# Binding the strands and adjoining loop of a META domain

How does a protein grip a surface with few large hydrophobic side chains? This site on a META domain-containing protein from Hyphomicrobium poses that problem. Its strands and neighbouring loop include glycines, alanines and small polar residues, interspersed with long, positively charged ones. A binder must bury enough of this surface to hold on, without stranding polar groups away from water.

Target sequence: MRAFEYAAVTTLMALALSGPSASAEEDIQIAGVTWLAEDIGGAGVVDNVASTLVIDAAGRASGSGGCNRFNGMAKIEDAKIAFGPLATSRKMCPPAVMDQERKFLQALERTSSFEIEGTFLRLLGEDGVALLRLVKSE

Starting minibinder, 81 residues: SEDRYEAILEALKAVAAKGGTRETIERLQEQLRELYEEDPEAIGKLVAALYAEDEDDEYPDYDPYDAYRFLQRFLEWMADR

Backbone model:
Amino acid sequence: MRAFEYAAVTTLMALALSGPSASAEEDIQIAGVTWLAEDIGGAGVVDNVASTLVIDAAGRASGSGGCNRFNGMAKIEDAKIAFGPLATSRKMCPPAVMDQERKFLQALERTSSFEIEGTFLRLLGEDGVALLRLVKSE
Amino acid sequence: SEDRYEAILEALKAVAAKGGTRETIERLQEQLRELYEEDPEAIGKLVAALYAEDEDDEYPDYDPYDAYRFLQRFLEWMADR
Repeated sequence: MRAFEYAAVTTLMALALSGPSASAEEDIQIAGVTWLAEDIGGAGVVDNVASTLVIDAAGRASGSGGCNRFNGMAKIEDAKIAFGPLATSRKMCPPAVMDQERKFLQALERTSSFEIEGTFLRLLGEDGVALLRLVKSE
Repeated sequence: SEDRYEAILEALKAVAAKGGTRETIERLQEQLRELYEEDPEAIGKLVAALYAEDEDDEYPDYDPYDAYRFLQRFLEWMADR
């Protein structure tokens, strides 16, 4: 009769040791990666128009808004990130490209935190609103 | 002058790396204002040089007024660092 008591206890302990879901530690770090936007504010992106972000180890933020390159600084602490002012040139592109660039850069300026899951980066505003979804680009 | 340009550029790089005191920032903002009035095109070159990683980087063609506004905002943003 005593053998049944041990089996029940073992089962319960196994459930208590369930770890968290896949750890963010195994995800790609935000710095040193080229991130390519897949979605801006829920509206997707224009075909063949790349909006990109790179953050280096010194906190420099750079990339393309779609038409113009941009440069600035980012402050990163844990999952929080803030972008400073962004410098851009004033090249002219078709209206749809200029619109995507404006929305992308505005989303960067509104960003306060980030989440990385696999090869995807989400940039979040205050209250956790998703502003951008980006994918790792080789 | 070229000496003034280089002194401003080196000060901007130092602020980018480690921030600055309010007093240092305000002095640099005044130096930028004086340079902008004298040589607006130099301000666009300052922005390009601030973000260049090596000598072969292409320099974007920054509008002088936009570059000036950016540098003033950049300095304010770095003052709390």

All structures, and all verdicts on whether binding rises, falls or stays level, are computed rather than measured. Each step makes one replacement in the baseline, the best binder so far, and only a predicted improvement is carried forward.

## Along the target's loop

Step 1 is Y62I. In a binder loop, Tyr62 lies against the target's Ala87, Thr88 and Ser89. The binder bearing Y62I is predicted to engage the target less tightly than the baseline does. Ile62 only grazes Thr88, and the binder's Tyr51 stops packing against the target's Arg60. A shorter, branched side chain probably cannot span the stretch that the ring covers.

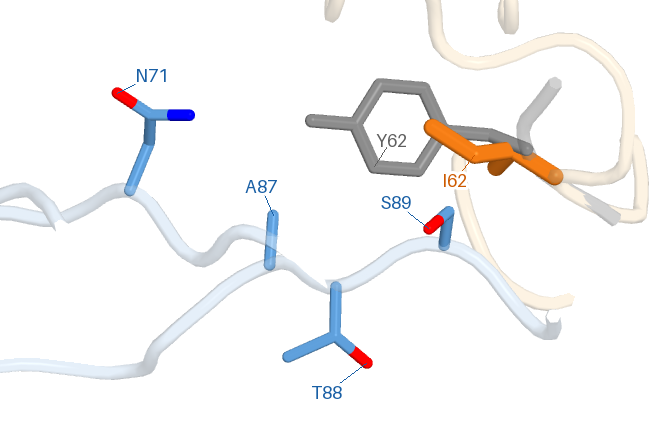
Y62I near target Ala87, Thr88 and Ser89, with the old side chain gray, the new one orange and target residues blue. Dashes in these pictures mark polar contacts in a single prediction; the discussion ignores those that don't recur across predictions.

Step 2, F70W, enlarges a ring on the binder's helix 4 that rests on target Pro85, Leu86 and Ala87. With this replacement, the binder's hold is expected to loosen. Trp70 keeps those partners and adds a hydrogen bond to the Pro85 backbone, but binder Arg81 loses its packing against target Lys75. The bulkier ring may shift the helix, costing more than the hydrogen bond returns.

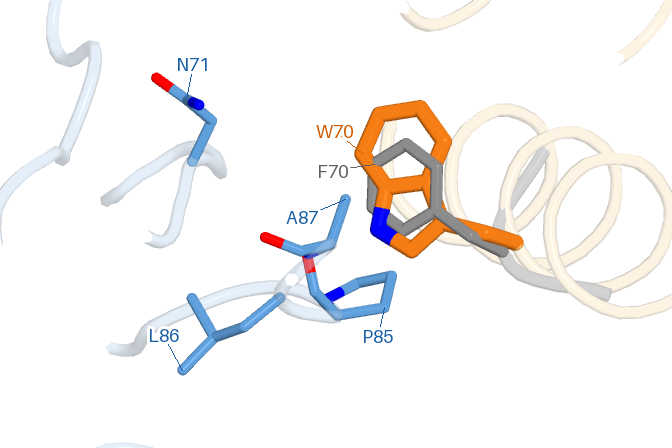
F70W beside target Pro85, Leu86 and Ala87.

Step 3, F70M, exchanges the same ring over target Pro85 to Ala87 for a flexible chain. Modelled with the target, this variant appears to be a far weaker binder. It has no reliable placement, so its contacts cannot be read. Methionine is also hydrophobic, which suggests that the flat, rigid shape of phenylalanine matters too.

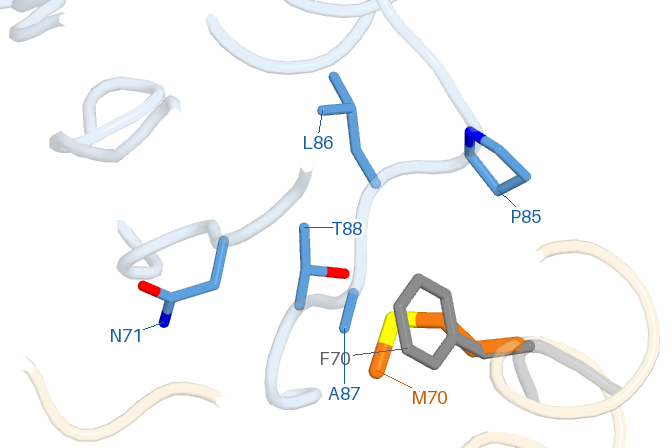
F70M laid onto the earlier design's pose, with target Pro85, Leu86, Ala87 and Thr88.

Step 4 is V47S, on the binder's helix 3, where Val47 just brushes target Ala87. The prediction is that V47S strongly disfavors complex formation, and no convincing bound arrangement emerges. So slight a contact does not explain the loss. Valine may instead support the binder's own fold.

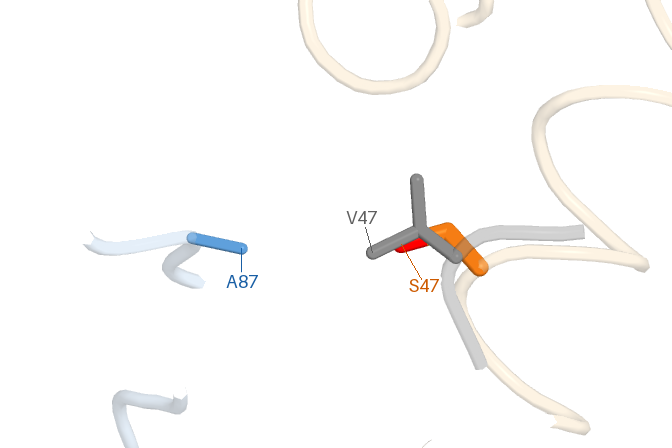
V47S beside target Ala87.

## Across the target's strands

Step 5 is Y51S. The binder's loop residue Tyr51 covers target Arg60, Asn71 and Gly72, and its backbone hydrogen-bonds to Arg60. The binder bearing Y51S is predicted to engage the target far less tightly than the baseline. Ser51 keeps the hydrogen bond, and binder Leu50 gains its own backbone bond to Arg60, but serine packs only against Asn71. These bonds apparently cannot substitute for a ring, which can lie close to the strand where glycine leaves room.

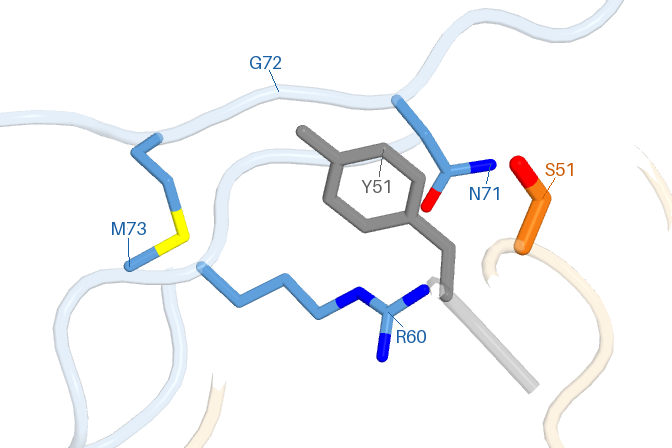
Y51S with target Arg60, Asn71 and Gly72.

Step 6 is W77F, on helix 4. The binder's Trp77 contacts target Met73, Lys75, Phe83, Gly84 and Pro85. With W77F present, the computed hold tightens, and this variant becomes the baseline. Phe77 retains those partners, adds target Ala82 and forms a backbone hydrogen bond with Lys75. Elsewhere, binder Pro60 settles against target Ser89. The smaller ring probably seats more snugly, showing that less bulk can reach more neighbours.

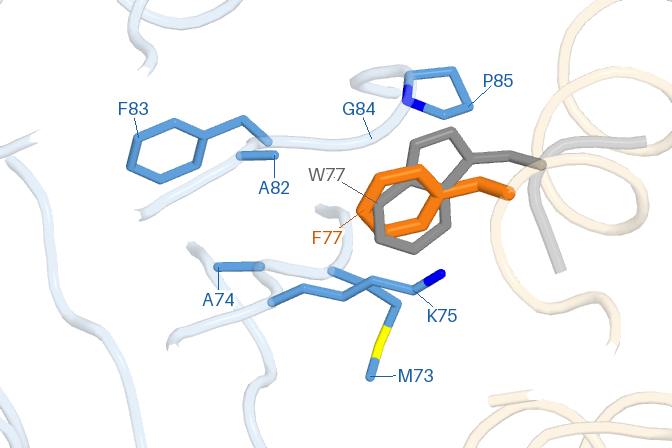
W77F among target Met73, Lys75, Ala82, Phe83, Gly84 and Pro85.

Step 7, F74D, puts a carboxylate on helix 4 where the binder's Phe74 meets target Met73. The modelled variant seems a much weaker binder, with no dependable position on the target. Methionine pairs well with aromatic rings, whereas aspartate would presumably have to shed water there without a compensating charge.

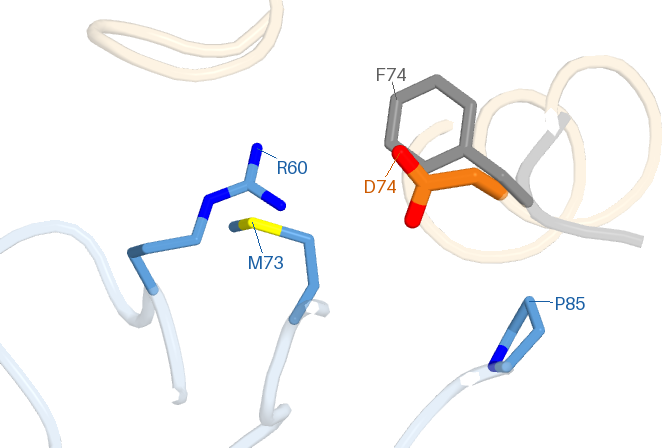
F74D with target Arg60, Met73 and Pro85.

## Charged side chains around the interface

Step 8 is D66W. On helix 4, the binder's Asp66 forms a salt bridge with target Arg90. By prediction, D66W heavily disfavors complex formation, and the variant cannot be placed with confidence. The lost charge pair, the added bulk or a disturbed helix could each be responsible, and this replacement cannot separate them.

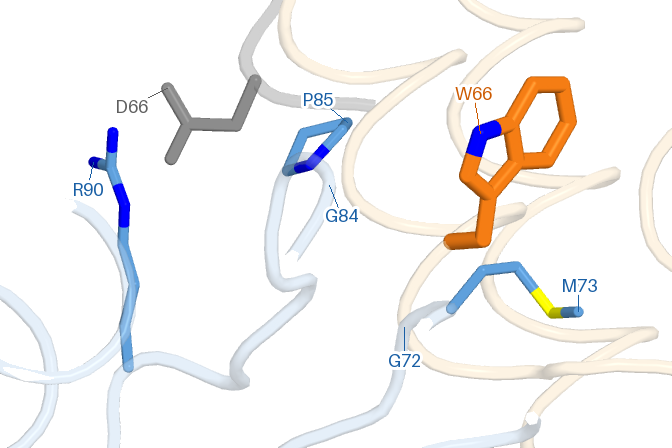
D66W laid onto the earlier design's pose, with target Met73, Pro85 and Arg90.

Step 9, D57A, removes a charge from a binder loop residue that has no lasting contact with the target. The binder bearing D57A is expected to engage about as tightly as the baseline, which stays in place. Ala57 finds no steady partner either, so this position probably contributes little to the interface.

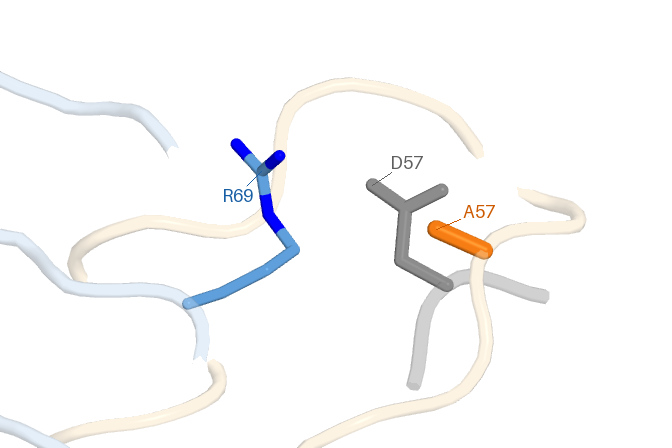
D57A with target Arg69.

Step 10 is R81F, at the binder's C-terminus, where Arg81 now only skims target Lys75. With R81F present, the predicted hold stays about the same, and arginine is retained. Phe81 does pack against Lys75, but a contact made by a potentially mobile chain end may be worth little.

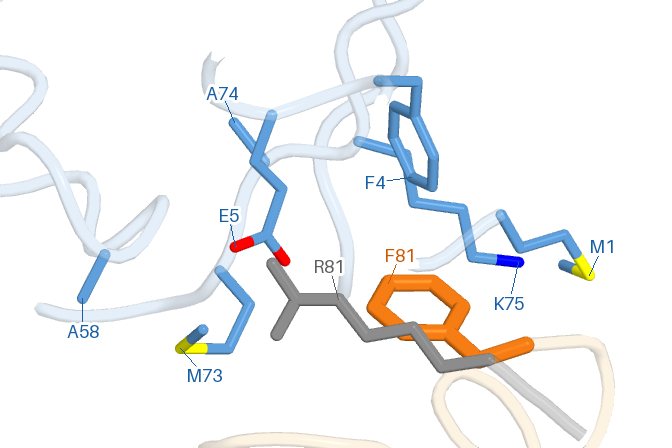
R81F with target Met73, Ala74 and Lys75.

## Where the strands and loop meet the binder

Step 11 is Y51T. In the current baseline, binder Tyr51 rests on target Asn71 and Gly72. In the model, the Y51T variant looks like a weaker binder. Thr51 makes a backbone hydrogen bond to target Arg60 and touches Asn71, but leaves Gly72 uncovered. As with serine, a small polar side chain seems a poor substitute for the ring.

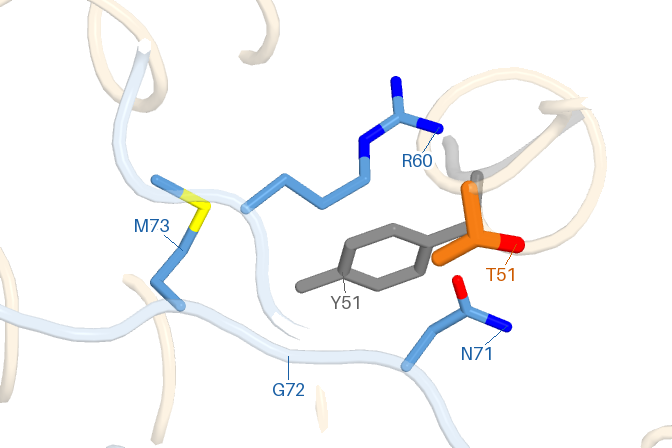
Y51T with target Arg60, Asn71 and Gly72.

Step 12, M78I, alters a helix 4 residue that leans on target Met73. The calculation indicates that M78I disfavors complex formation. Ile78 makes no persistent contact with the target. Although still hydrophobic, it is shorter and branches near the backbone, so it probably lacks methionine's reach.

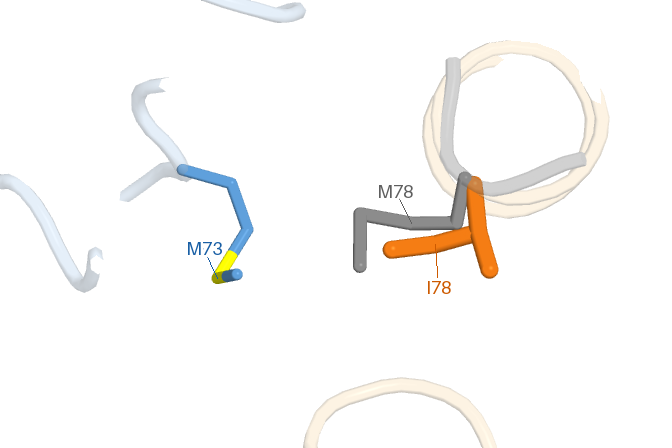
M78I beside target Met73.

Step 13 is P60Q, in a binder loop where Pro60 touches target Ser89. The binder bearing P60Q is predicted to engage about as tightly as the baseline, so proline stays. Gln60 makes only glancing contact with target Arg69 and Asn71. The proline's contact with Ser89 appears dispensable.

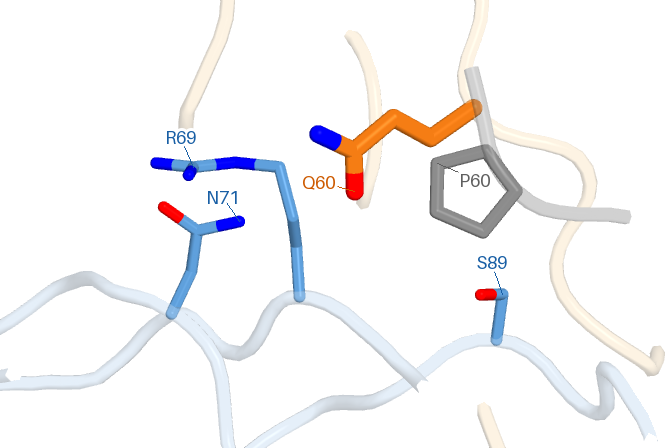
P60Q with target Arg69, Asn71 and Ser89.

Step 14, F70S, places a small polar side chain where binder Phe70 covers target Pro85, Leu86 and Ala87. With F70S present, the hold is expected to loosen sharply, and no trustworthy complex is found. Together with the tryptophan and methionine results, this suggests that the patch needs a ring of about phenylalanine's size.

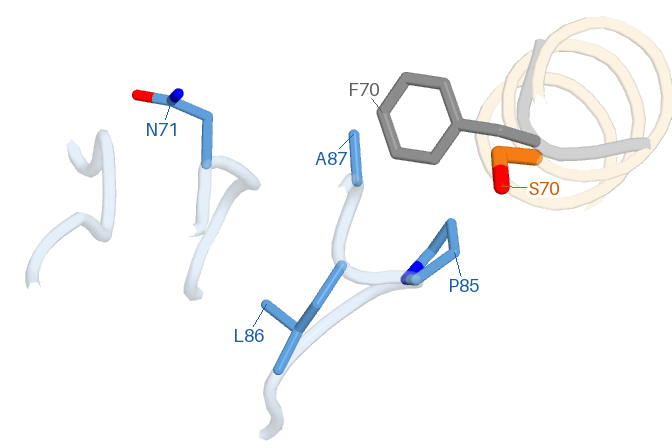
F70S laid onto the earlier design's pose, with target Pro85, Leu86 and Ala87.

Step 15, Y51F, removes the hydroxyl from the binder ring lying on target Asn71 and Gly72. The modelled variant appears to be a far stronger binder and becomes the baseline. Phe51 keeps both contacts and regains the packing and backbone hydrogen bond with target Arg60, while binder Pro60 leaves target Ser89. Serine and threonine also make that bond, so the gain more likely comes from the ring, which may settle better without a hydroxyl to accommodate.

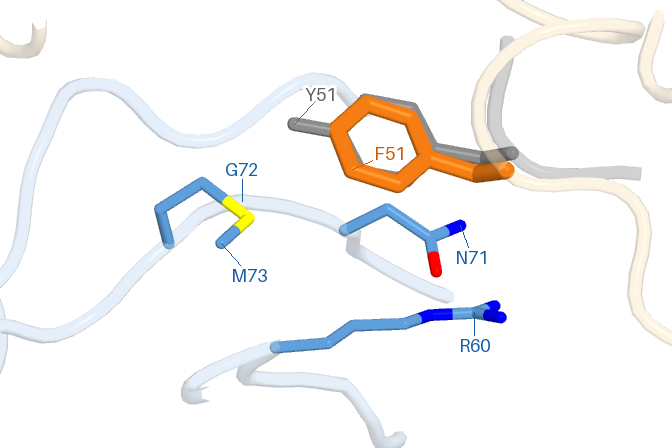
Y51F with target Arg60, Asn71 and Gly72.

Step 16, F74L, substitutes an aliphatic side chain for the binder ring against target Met73. F74L is predicted to disfavor complex formation strongly, and its binding geometry remains unresolved. Since leucine and aspartate both fare badly, charge cannot be the whole explanation. The ring's size and shape probably matter, either against Met73 or within the binder itself.

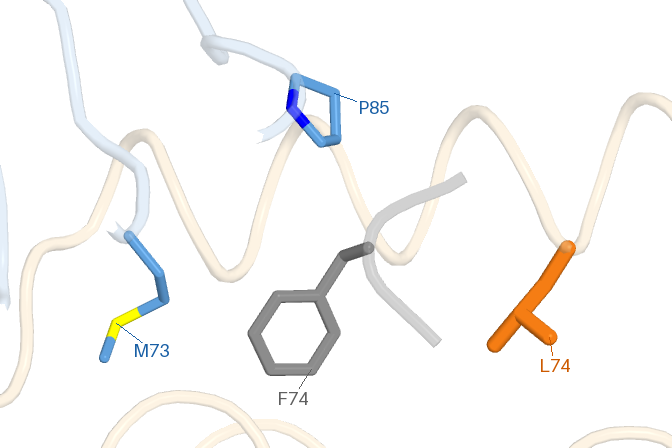
F74L laid onto the earlier design's pose, with target Met73 and Pro85.

## The interface as a whole

The best design is W77F+Y51F. It is predicted to bind far better than the starting design, and its interface is modelled with confidence.

Its sequence: SEDRYEAILEALKAVAAKGGTRETIERLQEQLRELYEEDPEAIGKLVAALFAEDEDDEYPDYDPYDAYRFLQRFLEFMADR

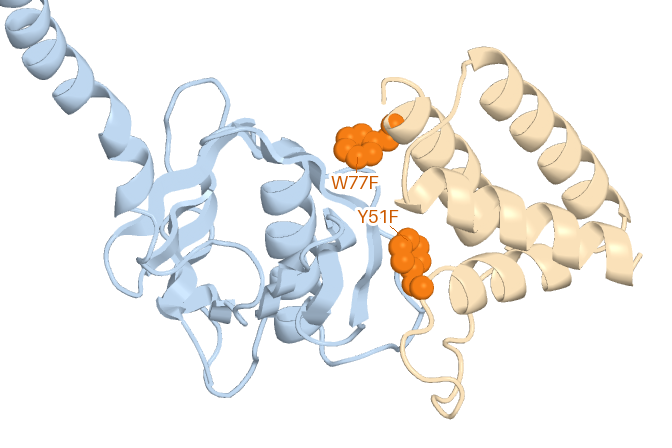
The whole final complex, with the target pale blue, the binder pale orange and side chains that differ from the start as orange spheres.

The predictions favor a binder that lays phenylalanine rings across this target. Binder Phe51 covers target Arg60, Asn71 and Gly72, while binder Phe70 covers target Pro85 to Ala87. Binder Phe74 meets target Met73, and binder Phe77 spans target Met73, Lys75 and Ala82 to Pro85. In support, the models prefer tyrosine at binder position 62 and methionine at 78 over the shorter isoleucine.

They also favor keeping the binder's Val47 and Asp66, although neither is among the final design's main contacts. There, the salt bridges join binder Asp63 to target Arg90 and binder Glu53 to target Arg60, with Glu53 also close to the like charge of target Asp56. The value of those pairings is untested. Binder positions 57, 60 and 81 tolerate the replacements tried, without predicted gain.

The predictions argue against tryptophan at binder positions 70 and 77, and against exchanging the rings at 51, 62, 70 or 74 for small polar or aliphatic side chains. They favor close-fitting aromatic packing over an added hydrogen bond that comes at the expense of that fit.